The target is a putative pre-16S rRNA nuclease from Candidatus Kinetoplastibacterium: MHVMIEEVILSFDFGIKKIGVALGNTLTFESRPLEIIRSEKNSVRFDRIDFLLREWGVDHVIIGLPLNKDGSDQEMTSRCRRFANQIKGRFNVKVDFIDERYSSIEAQALLSKNDILEDAVAAAVILKDYLINIKNDLYSR

The starting binder is a nanobody: EVQLVESGGGLVQAGESLRLSCAASGSLSDGLLVGWYRQPPGKQREGVAAITSFGNPEYAESVKGRFAISKANAKNTVYLQMNSLRPEDTAVYYCKVLNLFKGYWGQGTQVTVSS

Folding the sequences together gives this model.
Amino acid sequence: MHVMIEEVILSFDFGIKKIGVALGNTLTFESRPLEIIRSEKNSVRFDRIDFLLREWGVDHVIIGLPLNKDGSDQEMTSRCRRFANQIKGRFNVKVDFIDERYSSIEAQALLSKNDILEDAVAAAVILKDYLINIKNDLYSR
Amino acid sequence: EVQLVESGGGLVQAGESLRLSCAASGSLSDGLLVGWYRQPPGKQREGVAAITSFGNPEYAESVKGRFAISKANAKNTVYLQMNSLRPEDTAVYYCKVLNLFKGYWGQGTQVTVSS
């Protein structure tokens, strides 16, 4: 008998100056924008991330991975990988990437330019794409 | 589906305050972003303030310290408290509710700040 383990998932849209944050779960497969972390200082960033991981009982972190259309790295790709490694090393939490190349076009059409919470919505889209993939795998098996 | 009605706009003098309300016909607790946007005369619509379903507010730099967004889920209402109003705050103010893939807009309420 296969039982889906319910997970609470925190997602990040990483940027040098701002990090978009979203929260979701594998029970409802809902994803919701949570906040924006607006500091470049690692101590401030990771103290906030630690609080969020503990406050929400997070089991799994996902991070959007920006790639060129041909699958090659962009300038931000290595920074995202380093951010993921810092989370793994500091908090011993499961971290996975999701490929941003094909999921964001429809979602970006919904965002207005200069949307105040744009980065948090981007994180929620990343997480929704991940949750849809999990849901589809679960039901096809 | 959400229908939105803004109220509380009007004509005020610089330095005065107004409180805008946005009443929703559907549940705001459905995890949506809620925000206030404004369109100044002859300009494009711009974001003013937004609040996540978790209650975390964000503001445009031009209104930080003067405006406050809040949400009363039990009343399906979002508020924008606007203090220390300036003539450049003159605009039609719109309430917007966003789920991940669809936005709902109100019809807007006029705010005019005379010097």

The site spans a target strand around Arg32, Pro33 and Leu34, a loop carrying Asp115 and Leu117, and a helix bearing Val121, Ala124 and Lys128. The nanobody's CDR1 and CDR2 loops meet the strand, while CDR3 reaches the helix. Residues are numbered sequentially along each chain, without an antibody numbering scheme.

All structures and binding effects here are computed, not measured. Each step makes one or more swaps in the working design, the best sequence so far.

The first step, Ser29Thr/Thr52Val, is predicted to bind more weakly. In CDR2, Thr52 rests against target Pro33, Leu34 and Leu117 and hydrogen bonds to the Leu34 backbone, while CDR1's Ser29 only grazes target Arg32. Valine lacks threonine's hydroxyl, a plausible cost, but the swaps come together and the variant has no reliable modelled placement.

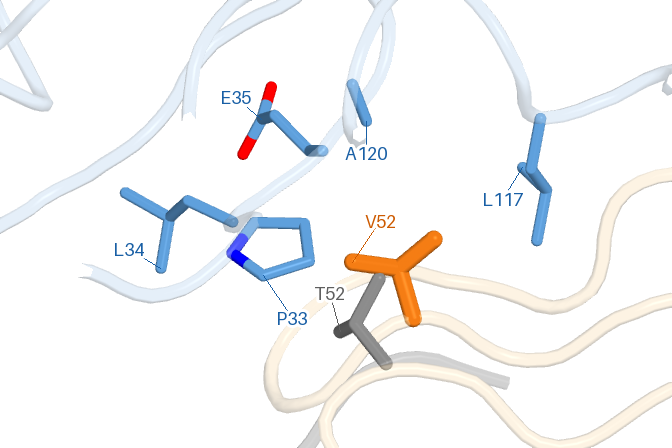
Thr52Val, with the old side chain in gray, the new in orange, and target residues including Pro33, Leu34 and Leu117 in blue. In every panel, a dashed line is a polar contact in that particular model; the description keeps to bonds found in a majority of the models.

With Thr52Ser/Phe54Pro, predicted affinity falls. CDR2's Phe54 nestles among target Leu23, Arg32, Pro33, Leu34 and Trp56. The new contacts are uncertain, but proline removes that aromatic ring, and serine keeps the hydroxyl at 52 while giving up a methyl group.

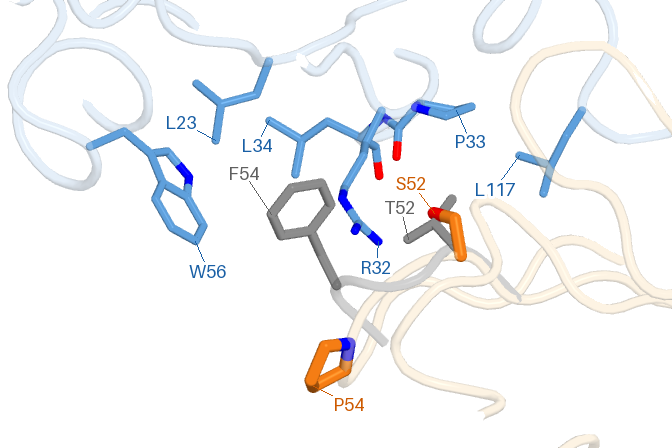
Thr52Ser/Phe54Pro laid onto the earlier pose, near target Pro33, Leu34 and Trp56.

Ile51Asp/Ser53Pro makes a poorer predicted binder. These CDR2 residues hardly reach the target, with Ile51 brushing its Leu117 and Ser53 its Arg32 and Pro33. The variant cannot be placed confidently, perhaps because a new charge and a rigid proline distort the loop.

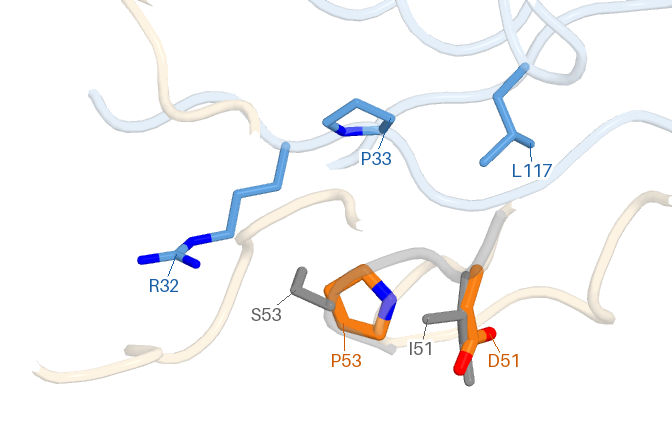
Ile51Asp/Ser53Pro overlaid on the earlier pose, with target Arg32, Pro33 and Leu117.

Ser29Val/Leu33Gly is expected to hurt. Binder Ser29 is peripheral, but CDR1's Leu33 covers a hydrophobic patch of target Pro33, Leu117 and Val121. Glycine would presumably leave that patch bare, though no dependable structure shows it.

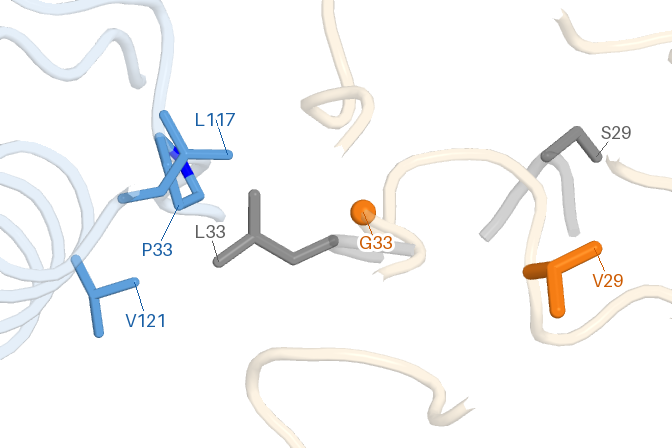
Ser29Val/Leu33Gly on the earlier pose, with target Pro33, Leu117 and Val121.

Leu33Ile alone lowers predicted affinity. Isoleucine is as hydrophobic as leucine but branches closer to the backbone, so it may fit the same patch differently. With the variant's position unresolved, contacts cannot settle the cause.

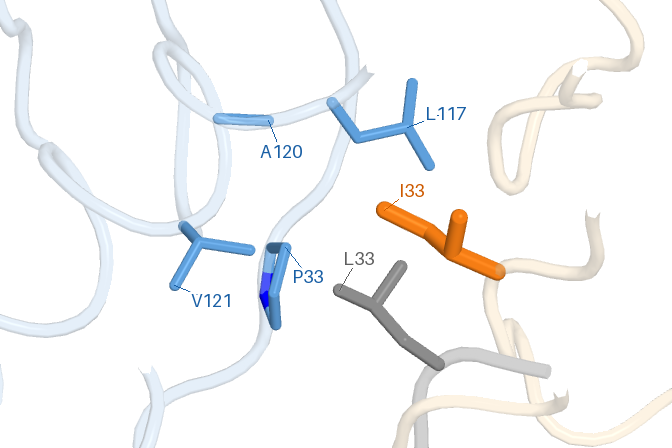
Leu33Ile beside target Pro33, Leu117, Ala120 and Val121.

After Ser53Thr, the modelled interface deteriorates. The serine only skims target Arg32 and Pro33, and the threonine's contacts are unknown. Its extra methyl might crowd the loop, but so light an original contact explains little.

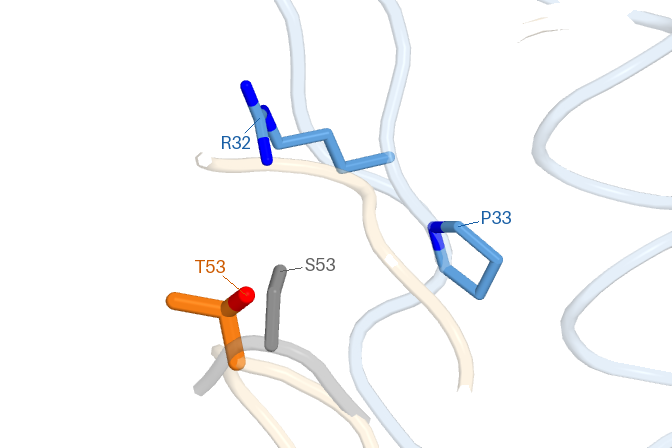
Ser53Thr superimposed on the earlier pose, near target Arg32 and Pro33.

Leu33Ile/Ser53Arg is predicted to weaken binding. It repeats the isoleucine swap and puts a positive charge near target Arg32. Repulsion is conceivable, although no trustworthy pose emerges and the isoleucine already fares poorly without the arginine.

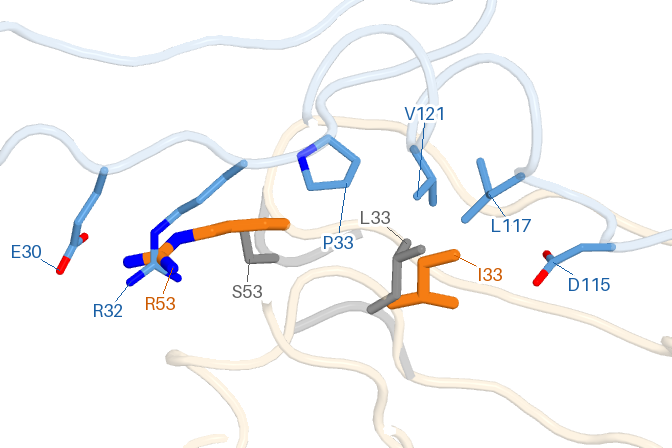
Leu33Ile/Ser53Arg on the earlier pose, among target Arg32, Pro33, Leu117 and Val121.

Predicted affinity drops with Gly31Met/Ile51Ala. CDR1's Gly31 makes a backbone hydrogen bond to target Arg32, and Ile51 lies at the fringe of the interface. Methionine may restrict a backbone shape that glycine allows, or alanine may support CDR2 less well. The resulting complex is too uncertain to say.

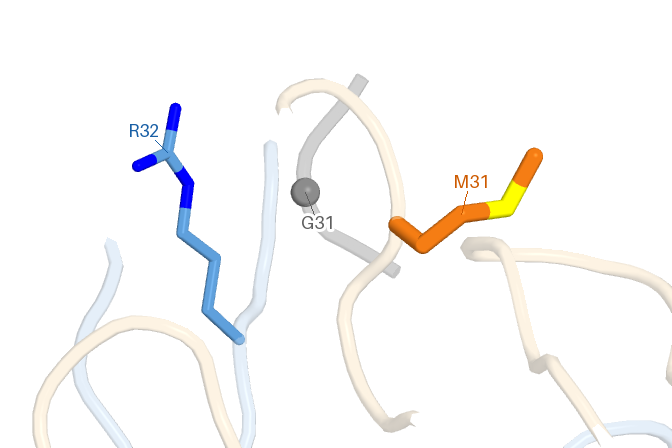
Gly31Met next to target Arg32.

Leu33Arg/Ser53Thr gives a poorer predicted binder, with no clear docking position. Arginine brings a charge to the greasy patch that binder Leu33 covers, which is probably unwelcome. However, Ser53Thr is unfavorable by itself, so arginine's share is unknown.

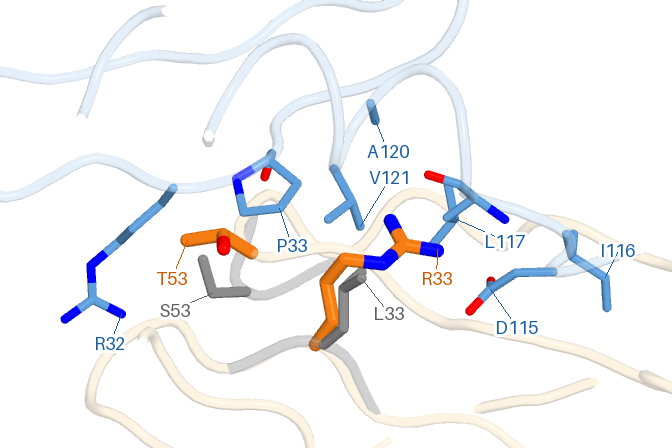
Leu33Arg/Ser53Thr laid over the earlier pose, with target Arg32, Pro33, Asp115 and Leu117.

Phe54Gln is predicted to bind more weakly. A flexible, polar side chain replaces the ring lying against target Leu23, Leu34 and Trp56. Where glutamine ends up is unclear, but this single swap suggests that the ring's hydrophobic packing matters.

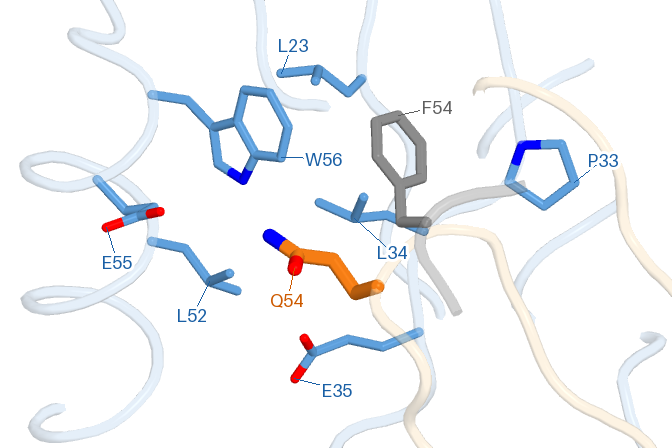
Phe54Gln among target Leu23, Pro33, Leu34 and Trp56.

The pair Phe54Thr/Leu100Ile is expected to hurt. Threonine seems too small to replace the ring, and isoleucine reshapes a CDR3 side chain that leans on target Ala124 and Lys128. Neither new residue can be located reliably, and either could contribute.

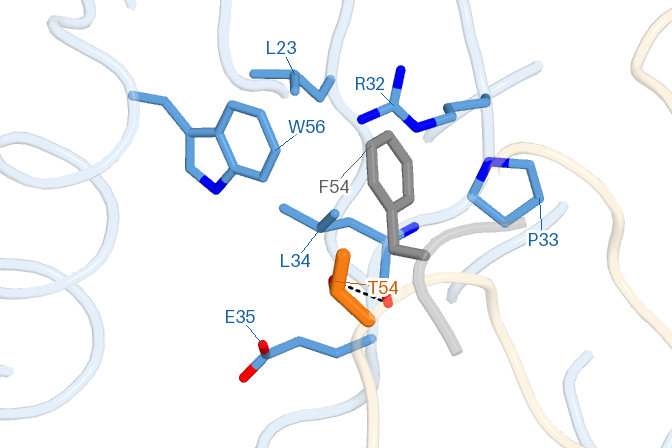
Phe54Thr facing target Leu23, Arg32, Leu34 and Trp56.

With Ser29Tyr/Leu100Glu, the modelled interface worsens. Glutamate could in principle pair with target Lys128, but it sacrifices leucine's nonpolar contact with that helix. Tyrosine meanwhile adds bulk near target Arg32. The prediction offers no firm arrangement for either.

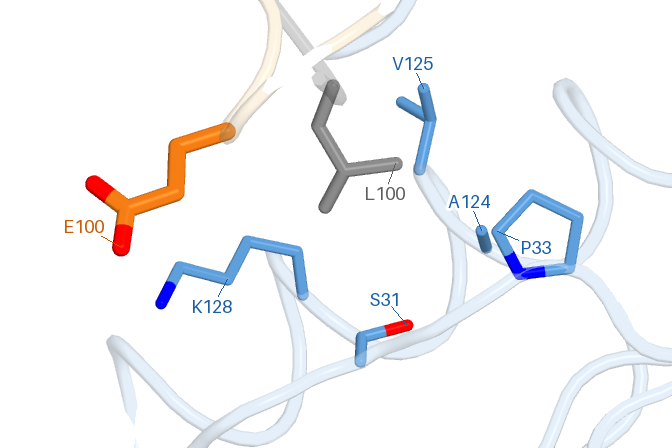
Leu100Glu on the earlier pose, near target Ala124, Val125 and Lys128.

Phe54Met/Glu58Met reduces predicted affinity. CDR2's Glu58 forms a salt bridge with target Arg38 and touches target Leu117. Methionine can supply neither that charge nor phenylalanine's flat face, so both losses may count, though the new pose is doubtful. The starting sequence is still the working design.

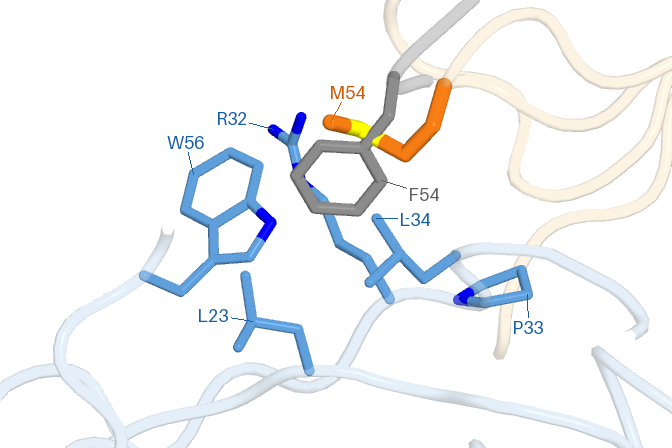
Phe54Met with target Leu23, Pro33, Leu34 and Trp56.

Leu33Ile/Asn56Met is predicted to bind more tightly, and both swaps enter the working design. Binder Ile33 keeps target Pro33 and Leu117 but loses Val121. In CDR2, Met56 lies against target Glu35 as asparagine did, without the hydrogen bond to the target's Leu34 backbone. Binder Ser29 gains a backbone hydrogen bond to target Arg32. Since Leu33Ile alone is unfavorable, Met56 appears to make the difference in this pairing, though the contacts do not readily show why.

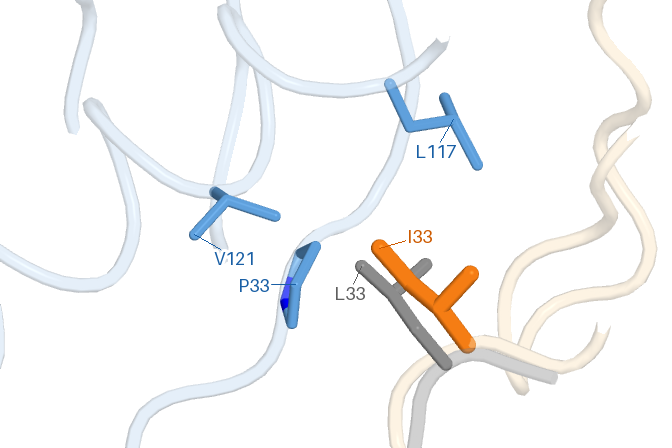
Leu33Ile alongside target Pro33, Leu117 and Val121.

With Leu98Arg, predicted affinity rises sharply, and the swap is kept. This CDR3 leucine rested on target Leu110. Arginine instead forms a salt bridge with target Asp115, hydrogen bonds to target Ser112 and lies against target Val121. Its long nonpolar stem and charged tip seem well matched to a spot where an acidic loop borders hydrophobic surface.

Elsewhere, binder Lys96 gains its own salt bridge to target Asp115, and binder Leu100 picks up contact with target Pro33 and Ala124, while the bond from binder Ser29 disappears.

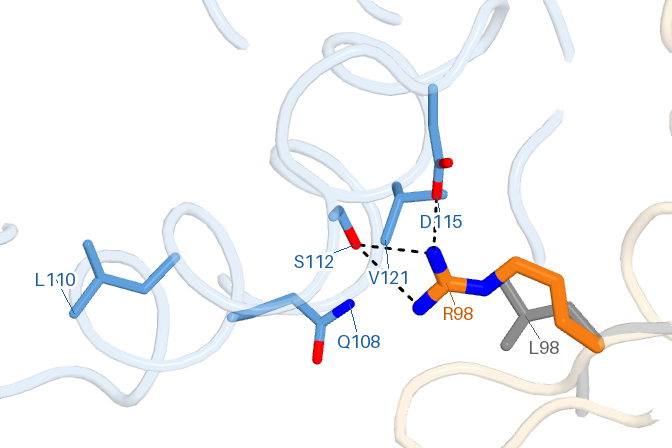
Leu98Arg among target Leu110, Ser112, Asp115 and Val121.

Leu32Met/Glu58Asp makes a better predicted binder and is carried forward. In CDR1, Leu32 touched target Pro33, whereas methionine finds no lasting partner. The shorter Asp58 preserves the salt bridge to target Arg38 and the contact with Leu117, trading packing against target Ile36 and Arg38 for Ile116. Binder Asp30 also settles against target Arg32. A shorter acid may fit more neatly, but neither swap is tested alone.

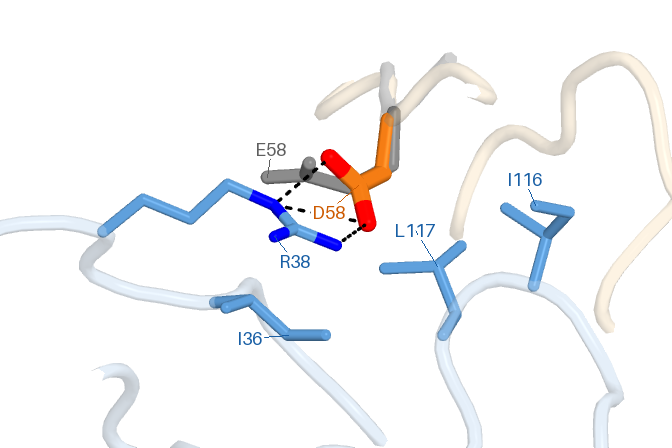
Glu58Asp beside target Ile36, Arg38, Ile116 and Leu117.

Asp30Pro/Phe101Trp leaves predicted affinity about the same, so neither swap is adopted. In CDR1, proline stays against target Arg32 but loses aspartate's backbone hydrogen bond to it. In CDR3, tryptophan keeps phenylalanine's contact with target Gln108 and extends to target Ser104. The gain and loss may cancel, or both may matter little.

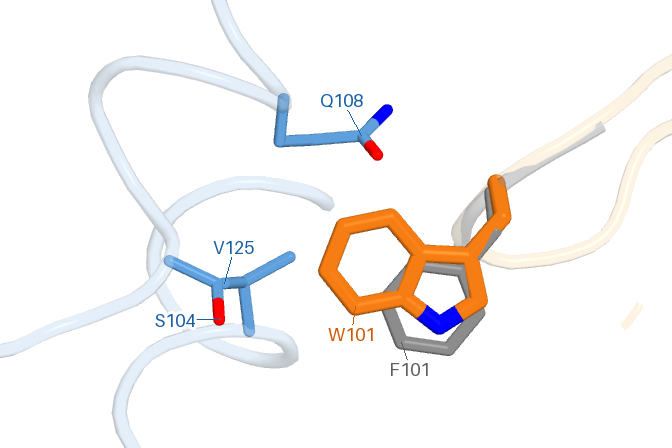
Phe101Trp near target Ser104, Gln108 and Val125.

The best design overall carries Leu32Met/Leu33Ile/Asn56Met/Glu58Asp/Leu98Arg, has a confidently modelled interface, and is predicted to bind far more tightly than the start: EVQLVESGGGLVQAGESLRLSCAASGSLSDGMIVGWYRQPPGKQREGVAAITSFGMPDYAESVKGRFAISKANAKNTVYLQMNSLRPEDTAVYYCKVRNLFKGYWGQGTQVTVSS

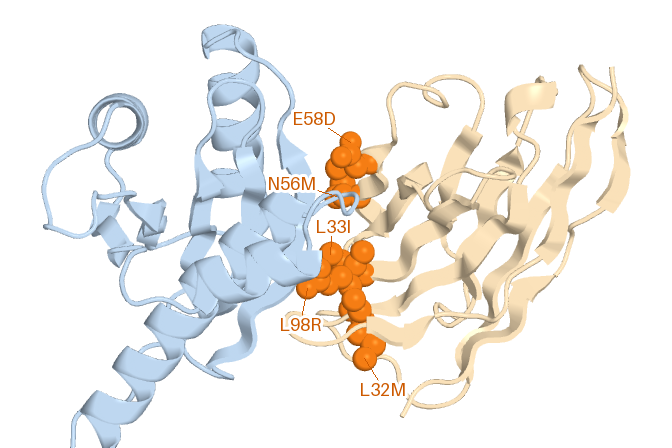
The final complex, with the target in pale blue, the binder in pale orange and the changed side chains as orange spheres.

Against this target, the predictions favor a hydrophobic center flanked by complementary charges. At the center, they prefer the binder's aromatic Phe54 against target Leu23, Leu34 and Trp56, and retain Thr52, which both packs and hydrogen bonds to the strand. Binder position 33 stays aliphatic over target Pro33 and Leu117, with isoleucine favored only alongside Met56. The binder's nonpolar Leu100 covers the helix around target Ala124.

Around that center, the clearest predicted gain comes from arginine at binder position 98, which joins Lys96 in pairing with target Asp115. An acid at binder position 58 answers target Arg38, although the binder's Lys64 leaves a like charge close by.

The predictions disfavor replacing Phe54 and enlarging Ser53, which ends up hydrogen bonded to target Arg32. On the weaker evidence of paired swaps, they also discourage proline in CDR2, glycine at binder position 33, charges at 33 or 100, and losing the hydroxyl at 52 or the acid at 58.